Side-chain changes in a minibinder against a GatB/YqeY domain

The target, from a bacterial GatB/YqeY domain-containing protein: MSLLERVQKDMVSAMKAKEELRLNAIRMIKAALLKHKADTMQEADEAAEMKILSSLIKQRRESADMFRKGGREDQALKEEAELKLIEGYMPAAAGEEEIERAIEAAMAETGITSLKQMGVVMKAAQAKLAGKRVDGKAMSEKVRSKLS

The starting design, a 70-residue minibinder: SRRDRRALRRLLKRLRRMERKLRRSGKPDKAALQEIKALQLFVKRMIARGNFADLPDVRKLVKELARAIQ

Predicted complex (target, then binder):
Amino acid sequence: MSLLERVQKDMVSAMKAKEELRLNAIRMIKAALLKHKADTMQEADEAAEMKILSSLIKQRRESADMFRKGGREDQALKEEAELKLIEGYMPAAAGEEEIERAIEAAMAETGITSLKQMGVVMKAAQAKLAGKRVDGKAMSEKVRSKLS
Amino acid sequence: SRRDRRALRRLLKRLRRMERKLRRSGKPDKAALQEIKALQLFVKRMIARGNFADLPDVRKLVKELARAIQ
């Protein structure tokens, strides 16, 4: 089920329950997905969906920080509540142990022990973590450590 | 088709009316305005490229948005 389909279903539920903040979060996601579709004339794939959600989350965080600096605590809390709702659409983050196992499995599968071929190990490990959110910097640091 | 293109032009007109009504209310719903403008852009792109495959989905989105902002 695409992100657009998910938020459309959730919109029905949120309207029935009269959840204004949830409806606002859903509209922000819908607008961003429609803009992507207009720009590319294609549905967002999983990578694009995650990028869109990450951007929206960043924007809400920055707005909350600005409201707090301006003494507008109520507005900051509203931005943070919307942020949390948007986060609920992100795929689950891969745990440290899960990342470690994926890297070890990738190294075993590829037979690679050299930093010269780190990219092949990274690609294989990422494939084993498909459907999970992975911190790329943390993962690349772990791969380097294991190959050095 | 010519029929689909005409339907998209009608949807674009409706979206423009919805935008004007929302702006006149004096209480702009920022998220709703963003969605309206994104739909306008998408409909314009569908018309320009002659790609009408998403017409049923766009109809549904406009209908749901219209209901939500009443």

The site lay mainly on the target's helices. It offered positive charges at Arg27, Lys30 and Lys37, and a nonpolar stretch formed by Ala31, Leu34, Ala38 and the loop residue Met41. The starting binder covered it with its second and third helices and the loop between them.

All structures and binding outcomes here were computed, and none was measured. Each step changed the best design so far, called the template, and was compared with it. Changes always refer to the binder.

Step 1. Applied to the starting design, L41F/N51A/K60R/L61I was predicted to disfavor binding strongly. In the template, binder Leu41 had rested on target Ala38, binder Asn51 on target Met41, and binder Leu61 on target Gln8, while binder Lys60 had no steady partner. The variant could not be placed reliably on the target, and no single change could be blamed.

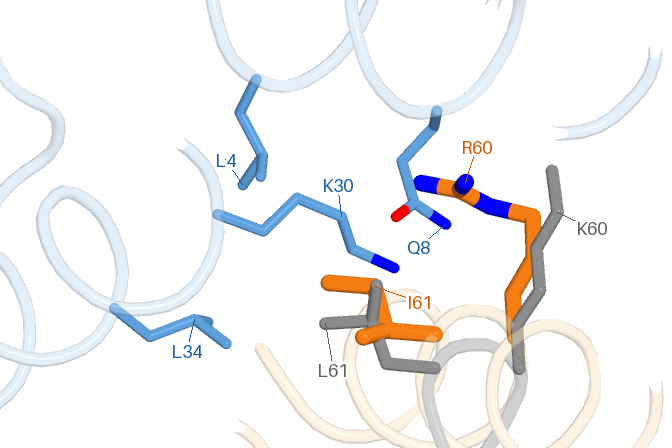
L61I and K60R near target Gln8, Lys30 and Leu34, with old side chains in gray, new ones in orange and target residues in blue. Dashes in these pictures mark polar contacts in a single prediction; the text follows the consensus of the predictions, so the two can differ.

Step 2. Relative to the template, E35T seemed in the model to disfavor complex formation greatly. Binder Glu35, on the second helix, had formed salt bridges with target Arg27 and Lys30. Threonine is short and uncharged, so losing those pairings probably explained why no dependable binding mode emerged.

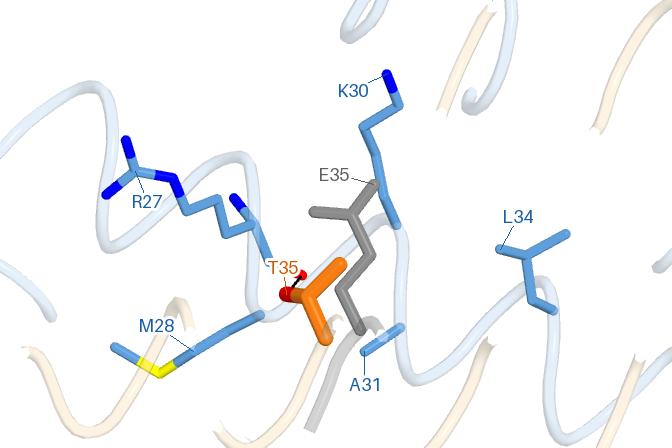
E35T with target Arg27, Lys30 and Ala31.

Step 3. E35Q/R45H/L61H/A68Q gave a much worse predicted binder, with an uncertain placement. It removed the charge of binder Glu35 and replaced binder Arg45, which had hydrogen-bonded to the backbone of target Ala38 and paired with target Asp39. Binder Leu61 and the peripheral Ala68 also became polar. The lost charge pairs were plausible causes, though neither was isolated here.

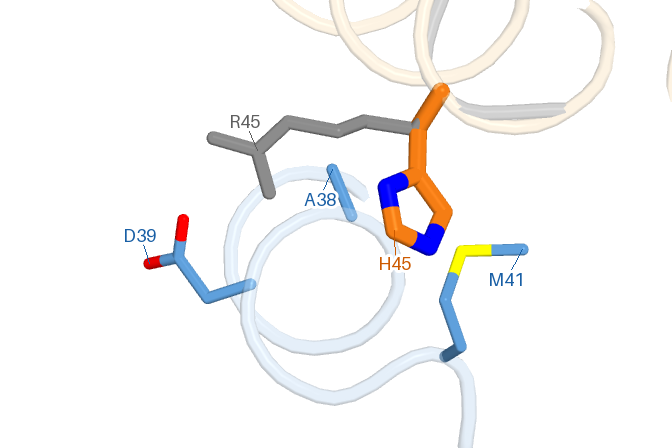
R45H, overlaid on the template's pose, with target Ala38, Asp39 and Met41.

Step 4. The L41T variant was expected to bind less tightly than the template. Binder Leu41 had lain against target Ala38, whereas the variant had no well-defined pose. Threonine branches at its beta carbon, next to the backbone, which may have suited this helical position poorly.

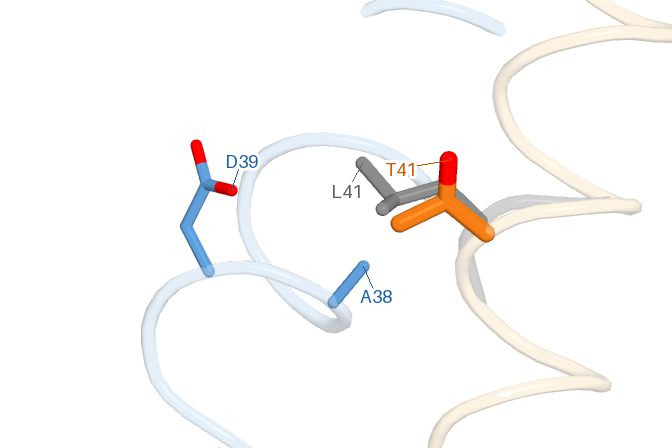
L41T beside target Ala38 and Asp39.

Step 5. Applied to the template, L39G/F42K/R45M/L65Q was computed to disfavor binding heavily. Binder Leu39 had covered target Leu34, and binder Phe42 had spanned target Lys37, Ala38 and Met41. The changes stripped away this nonpolar surface, put a positive charge near target Lys37 and removed the polar tip of binder Arg45. Binder Leu65 had only grazed target Arg27. No credible complex remained, and several of these losses could have contributed.

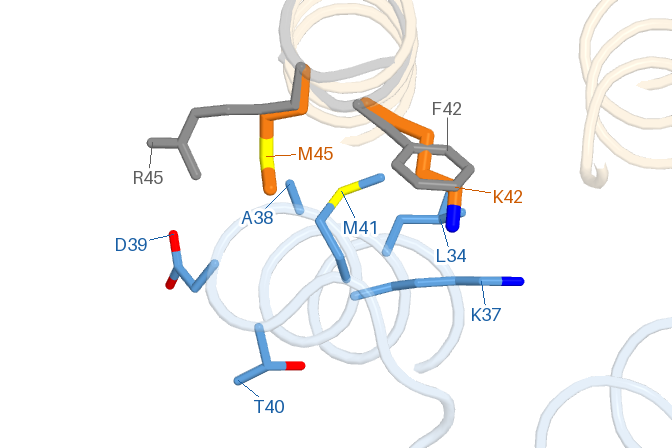
F42K and R45M, overlaid on the template's pose, with target Leu34, Lys37, Ala38, Asp39 and Met41.

Step 6. Relative to the template, A31Q appeared in the prediction to disfavor complex formation. Binder Ala31, on the second helix, had sat against target Arg27. The variant's placement was unreliable, suggesting that there was too little room for the longer glutamine.

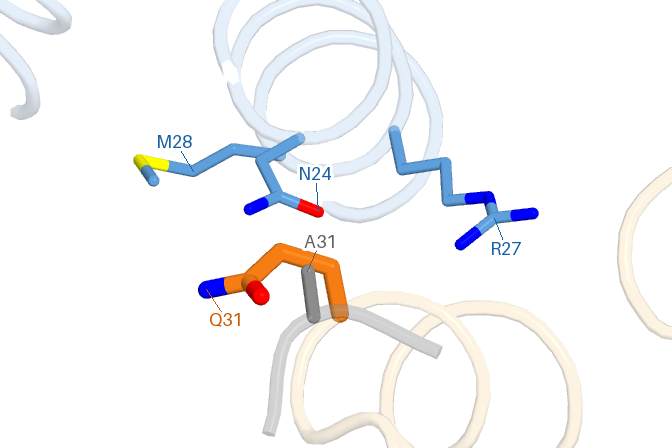
A31Q with target Asn24, Arg27 and Met28.

Step 7. L41I made a worse predicted binder, again without a settled pose. Isoleucine is as large and nonpolar as the leucine that had touched target Ala38, but shares threonine's beta branch. Together with step 4, this suggested that shape mattered more than polarity at binder position 41.

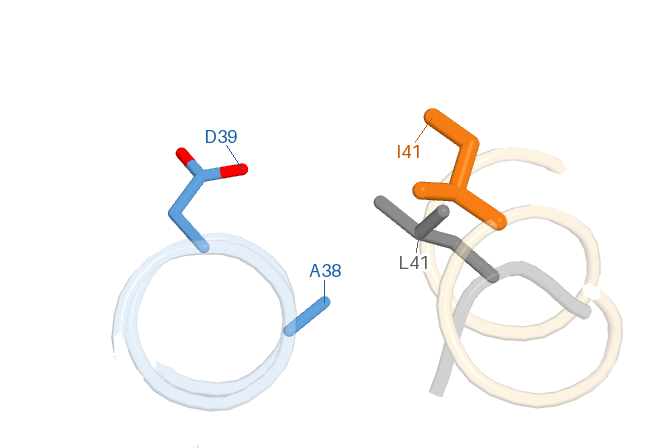
L41I beside target Ala38 and Asp39.

Step 8. The N51S variant was predicted to bind about as tightly as the template. The shorter serine lost the contact between the binder's loop and target Met41, and binder Ala38 left target Ala31. Meanwhile, binder Arg45 reached target Met41 and binder Asp29 paired with target Arg27. Gains and losses apparently balanced, and the change was not kept.

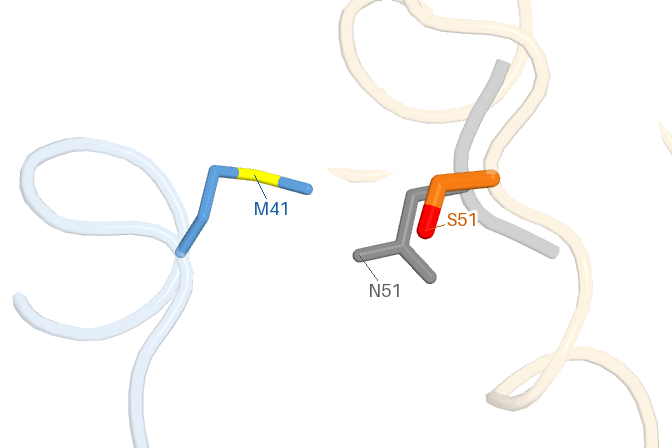
N51S near target Met41.

Step 9. Applied to the template, F42W/K60R/L61M/R67L was roughly binding-neutral in the model. Binder Trp42 kept the phenylalanine's contacts and added target Leu34, while binder Met61 extended beyond target Gln8 to Leu4 and Leu34. Binder Arg60 and Leu67 had no steady partners. Elsewhere, new polar contacts formed with target Arg27, but binder Arg45 lost its salt bridge to target Asp39. Broader packing brought no net benefit, so the starting design remained the template.

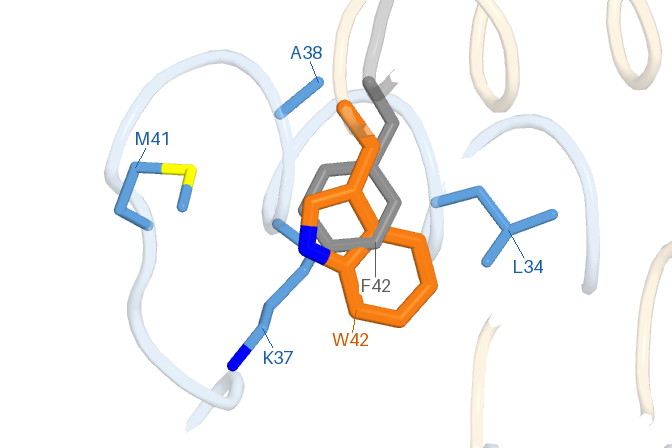
F42W with target Leu34, Lys37, Ala38 and Met41.

Step 10. Relative to the template, E64A seemed to disfavor formation of the modelled complex. Binder Glu64, on the third helix, had hydrogen-bonded to target Gln8, and the alanine variant had no trustworthy pose. Alanine offers neither that bond nor a negative charge to complement the basic site, and either loss may have mattered.

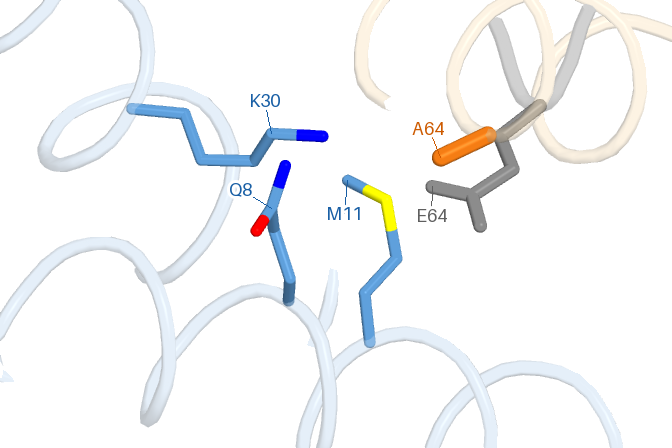
E64A with target Gln8, Met11 and Lys30.

Step 11. K60A gave a much better predicted binder. Neither lysine nor alanine at this third-helix position made steady contact with the target. However, binder Glu64, one turn away, gained salt bridges to target Arg27 and Lys30, while binder Arg45 lost its pairing with target Asp39. Removing the positive charge, which the earlier K60R had preserved, may have freed the glutamate or eased repulsion from the site. This variant became the template.

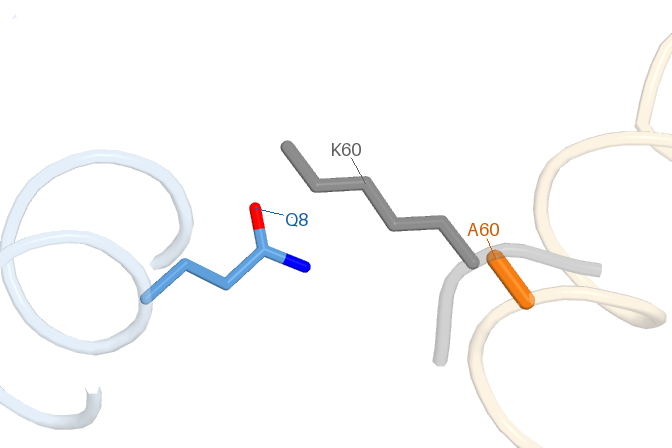
K60A near target Gln8.

Step 12. The A32V/E35R/L61E/E64Q variant was expected to bind far less tightly than the template, and its position was unresolved. Binder Ala32 and Leu61 had only brushed the target, but binder Glu35 and Glu64 had both paired with target Arg27 and Lys30. Reversing one charge and neutralizing the other was the likeliest cause, although the changes were not separated.

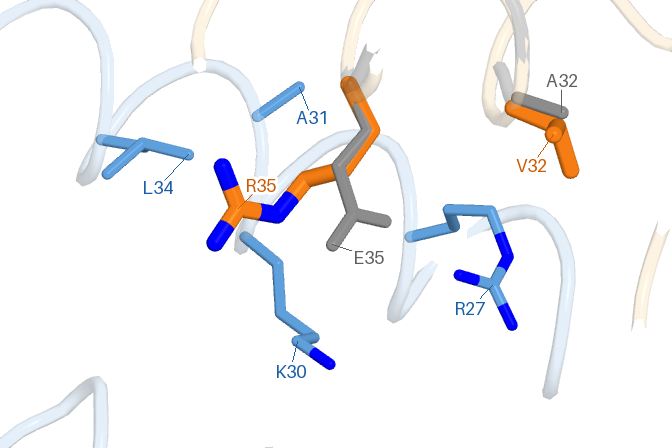
E35R and A32V, overlaid on the template's pose, with target Arg27, Lys30, Ala31 and Leu34.

Step 13. Applied to the template, A31G was predicted to favor binding. Where alanine had touched target Arg27, binder Gly31 made a backbone hydrogen bond to target Asn24. Binder Lys30 also paired with target Glu79 and binder Asn51 regained target Met41, although binder Leu65 lost target Arg27. Glycine usually costs helix stability, but here it probably allowed a closer approach, consistent with the poor result for glutamine. The template now carried K60A and A31G.

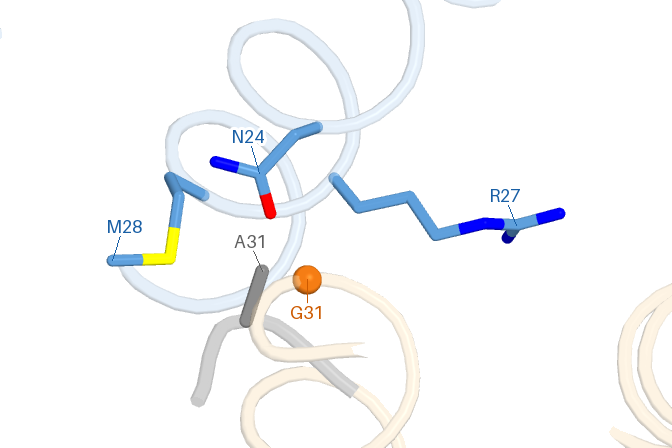
A31G with target Asn24, Arg27 and Met28.

Step 14. Relative to the template, E35Q/A38L/D54E/E64L seemed by computation to disfavor complex formation sharply, leaving no convincing pose. The acidic binder residues Glu35 and Glu64, both partners of target Arg27, were neutralized. Binder Asp54, paired with target Lys37, was lengthened, and leucine may have crowded the spot where binder Ala38 met target Ala31 and Leu34. Their individual shares were unknown.

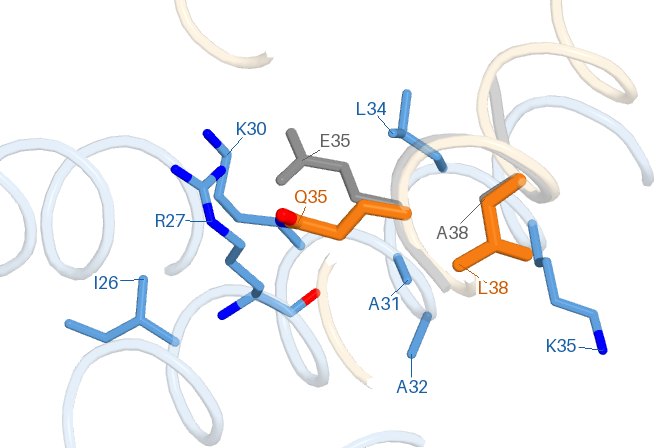
E35Q and A38L, overlaid on the template's pose, with target Arg27, Lys30, Ala31, Leu34 and Lys35.

Step 15. F42L produced essentially no change in predicted binding. Binder Leu42 still lay on target Lys37 and Ala38, though it no longer reached target Met41. A nonpolar side chain apparently sufficed without an aromatic ring. The template kept its phenylalanine.

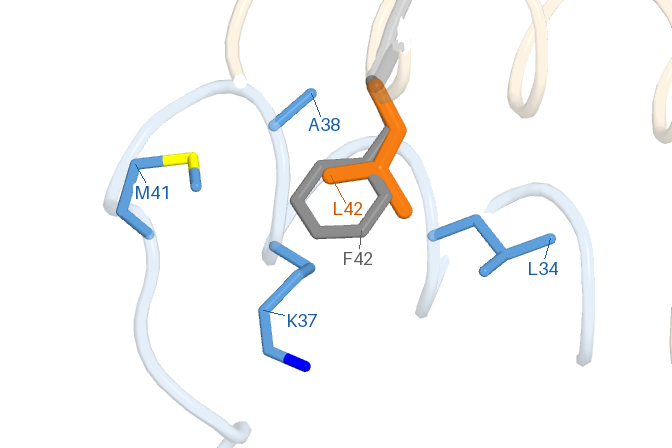
F42L with target Leu34, Lys37, Ala38 and Met41.

Step 16. The E35R/A38S/D54E/L61E variant was computed to bind much less tightly than the template, and in a different pose. Binder Arg35 and Ser38 now lay by target Gly70, binder Glu61 paired with target Arg72 instead of covering target Leu34 as leucine had, and binder Glu54 had no steady partner. Placing arginine opposite target Arg27 and Lys30 may have helped drive the binder away from its original site.

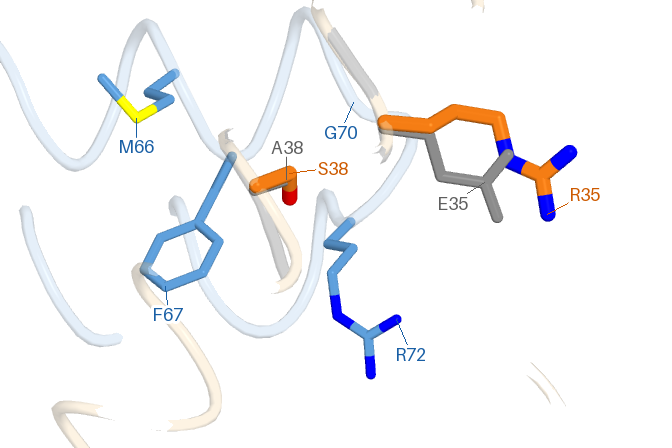
A38S and E35R, with the template overlaid on the variant's pose, near target Met66, Phe67, Gly70 and Arg72.

Step 17. Applied to the template, R49Y was predicted to be about binding-neutral. Binder Arg49, on the second helix, had only skimmed target Asp39 and Met41, whereas tyrosine settled against that methionine. This contact at the edge of the site apparently added little, and the change was dropped.

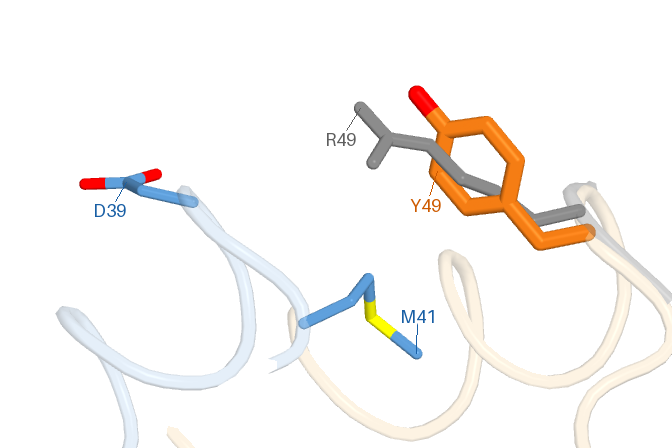
R49Y beside target Asp39 and Met41.

Step 18. Relative to the template, L41Y seemed to leave modelled complex formation largely unaffected. Binder Tyr41 retained target Ala38, and both touched and hydrogen-bonded to target Asp39. Binder Arg49 gained hydrogen bonds to the target backbone there, while binder Phe42 lost target Met41. Tyrosine has no beta branch, which may explain why it was tolerated where threonine and isoleucine were not. It was not carried forward.

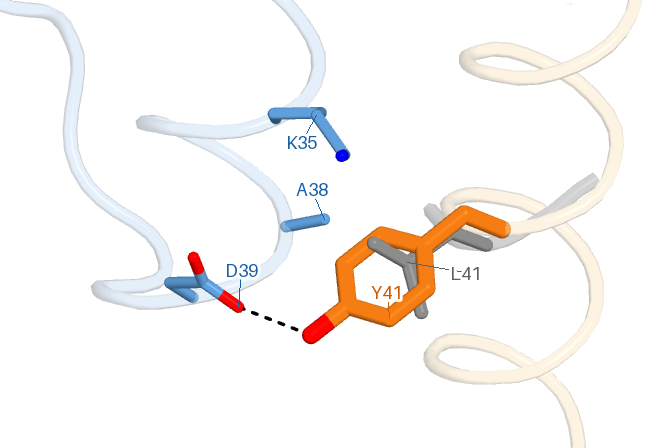
L41Y with target Lys35, Ala38 and Asp39.

Step 19. K30R/F42L/R49T/L61D gave a better predicted binder. Binder Arg30 kept the lysine's salt bridge to target Glu79 and added Glu82, though it remained near the like-charged target Arg60. Binder Asp61 traded leucine's contact with target Leu34 for a salt bridge to target Lys30. Binder Leu42 preserved the phenylalanine's contacts, and binder Thr49 only grazed target Met41. Elsewhere, binder Leu41 left target Ala38, and binder Glu64 shifted from target Met11 to Met15. The new charge pairs were a plausible source of the gain, since F42L alone had been neutral, but neither was tested separately. All four changes were kept.

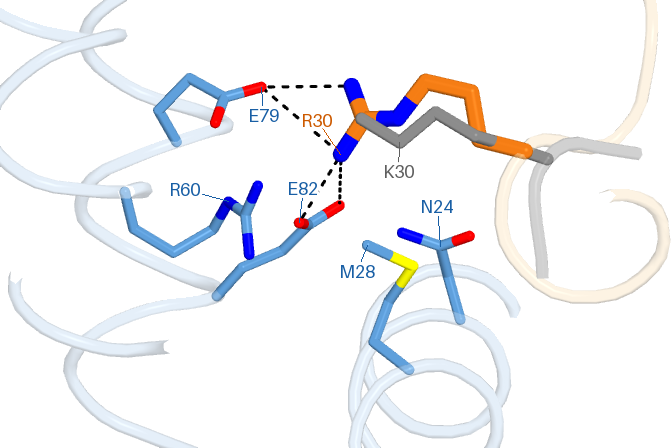
K30R with target Arg60, Glu79 and Glu82.

That variant was the best overall. It carried K30R/A31G/F42L/R49T/K60A/L61D and was predicted, with a confidently modelled interface, to bind far better than the starting design.

The final sequence: SRRDRRALRRLLKRLRRMERKLRRSGKPDRGALQEIKALQLLVKRMIATGNFADLPDVRADVKELARAIQ

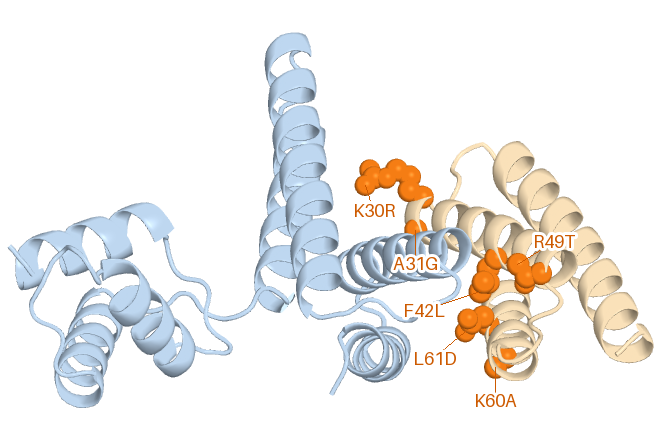
The whole final complex, with the target in pale blue, the binder in pale orange and side chains that differ from the start as orange spheres.

For this target, the predictions favored acidic binder residues facing the basic patch: Glu35 against target Arg27 and Lys30, and Glu64 against target Arg27. They also favored alanine over lysine at nearby binder position 60, and glycine at binder position 31, where the backbone approached target Asn24. Binder Asp61 opposite target Lys30 and binder Arg30 opposite target Glu79 and Glu82 fitted the same charge matching, but were supported only as part of a group.

Along the nonpolar stretch from target Ala31 to Met41, the favored designs kept a small Ala38, Leu39, and phenylalanine or leucine at binder position 42. Binder Arg45 bonded to the target backbone and binder Asp54 paired with target Lys37, though neither was changed alone. Extra aromatic bulk at binder positions 41, 42 and 49 brought no clear gain. The predictions argued against removing the acids at binder positions 35 and 64, lengthening the side chain at 31, or placing a beta-branched residue at 41.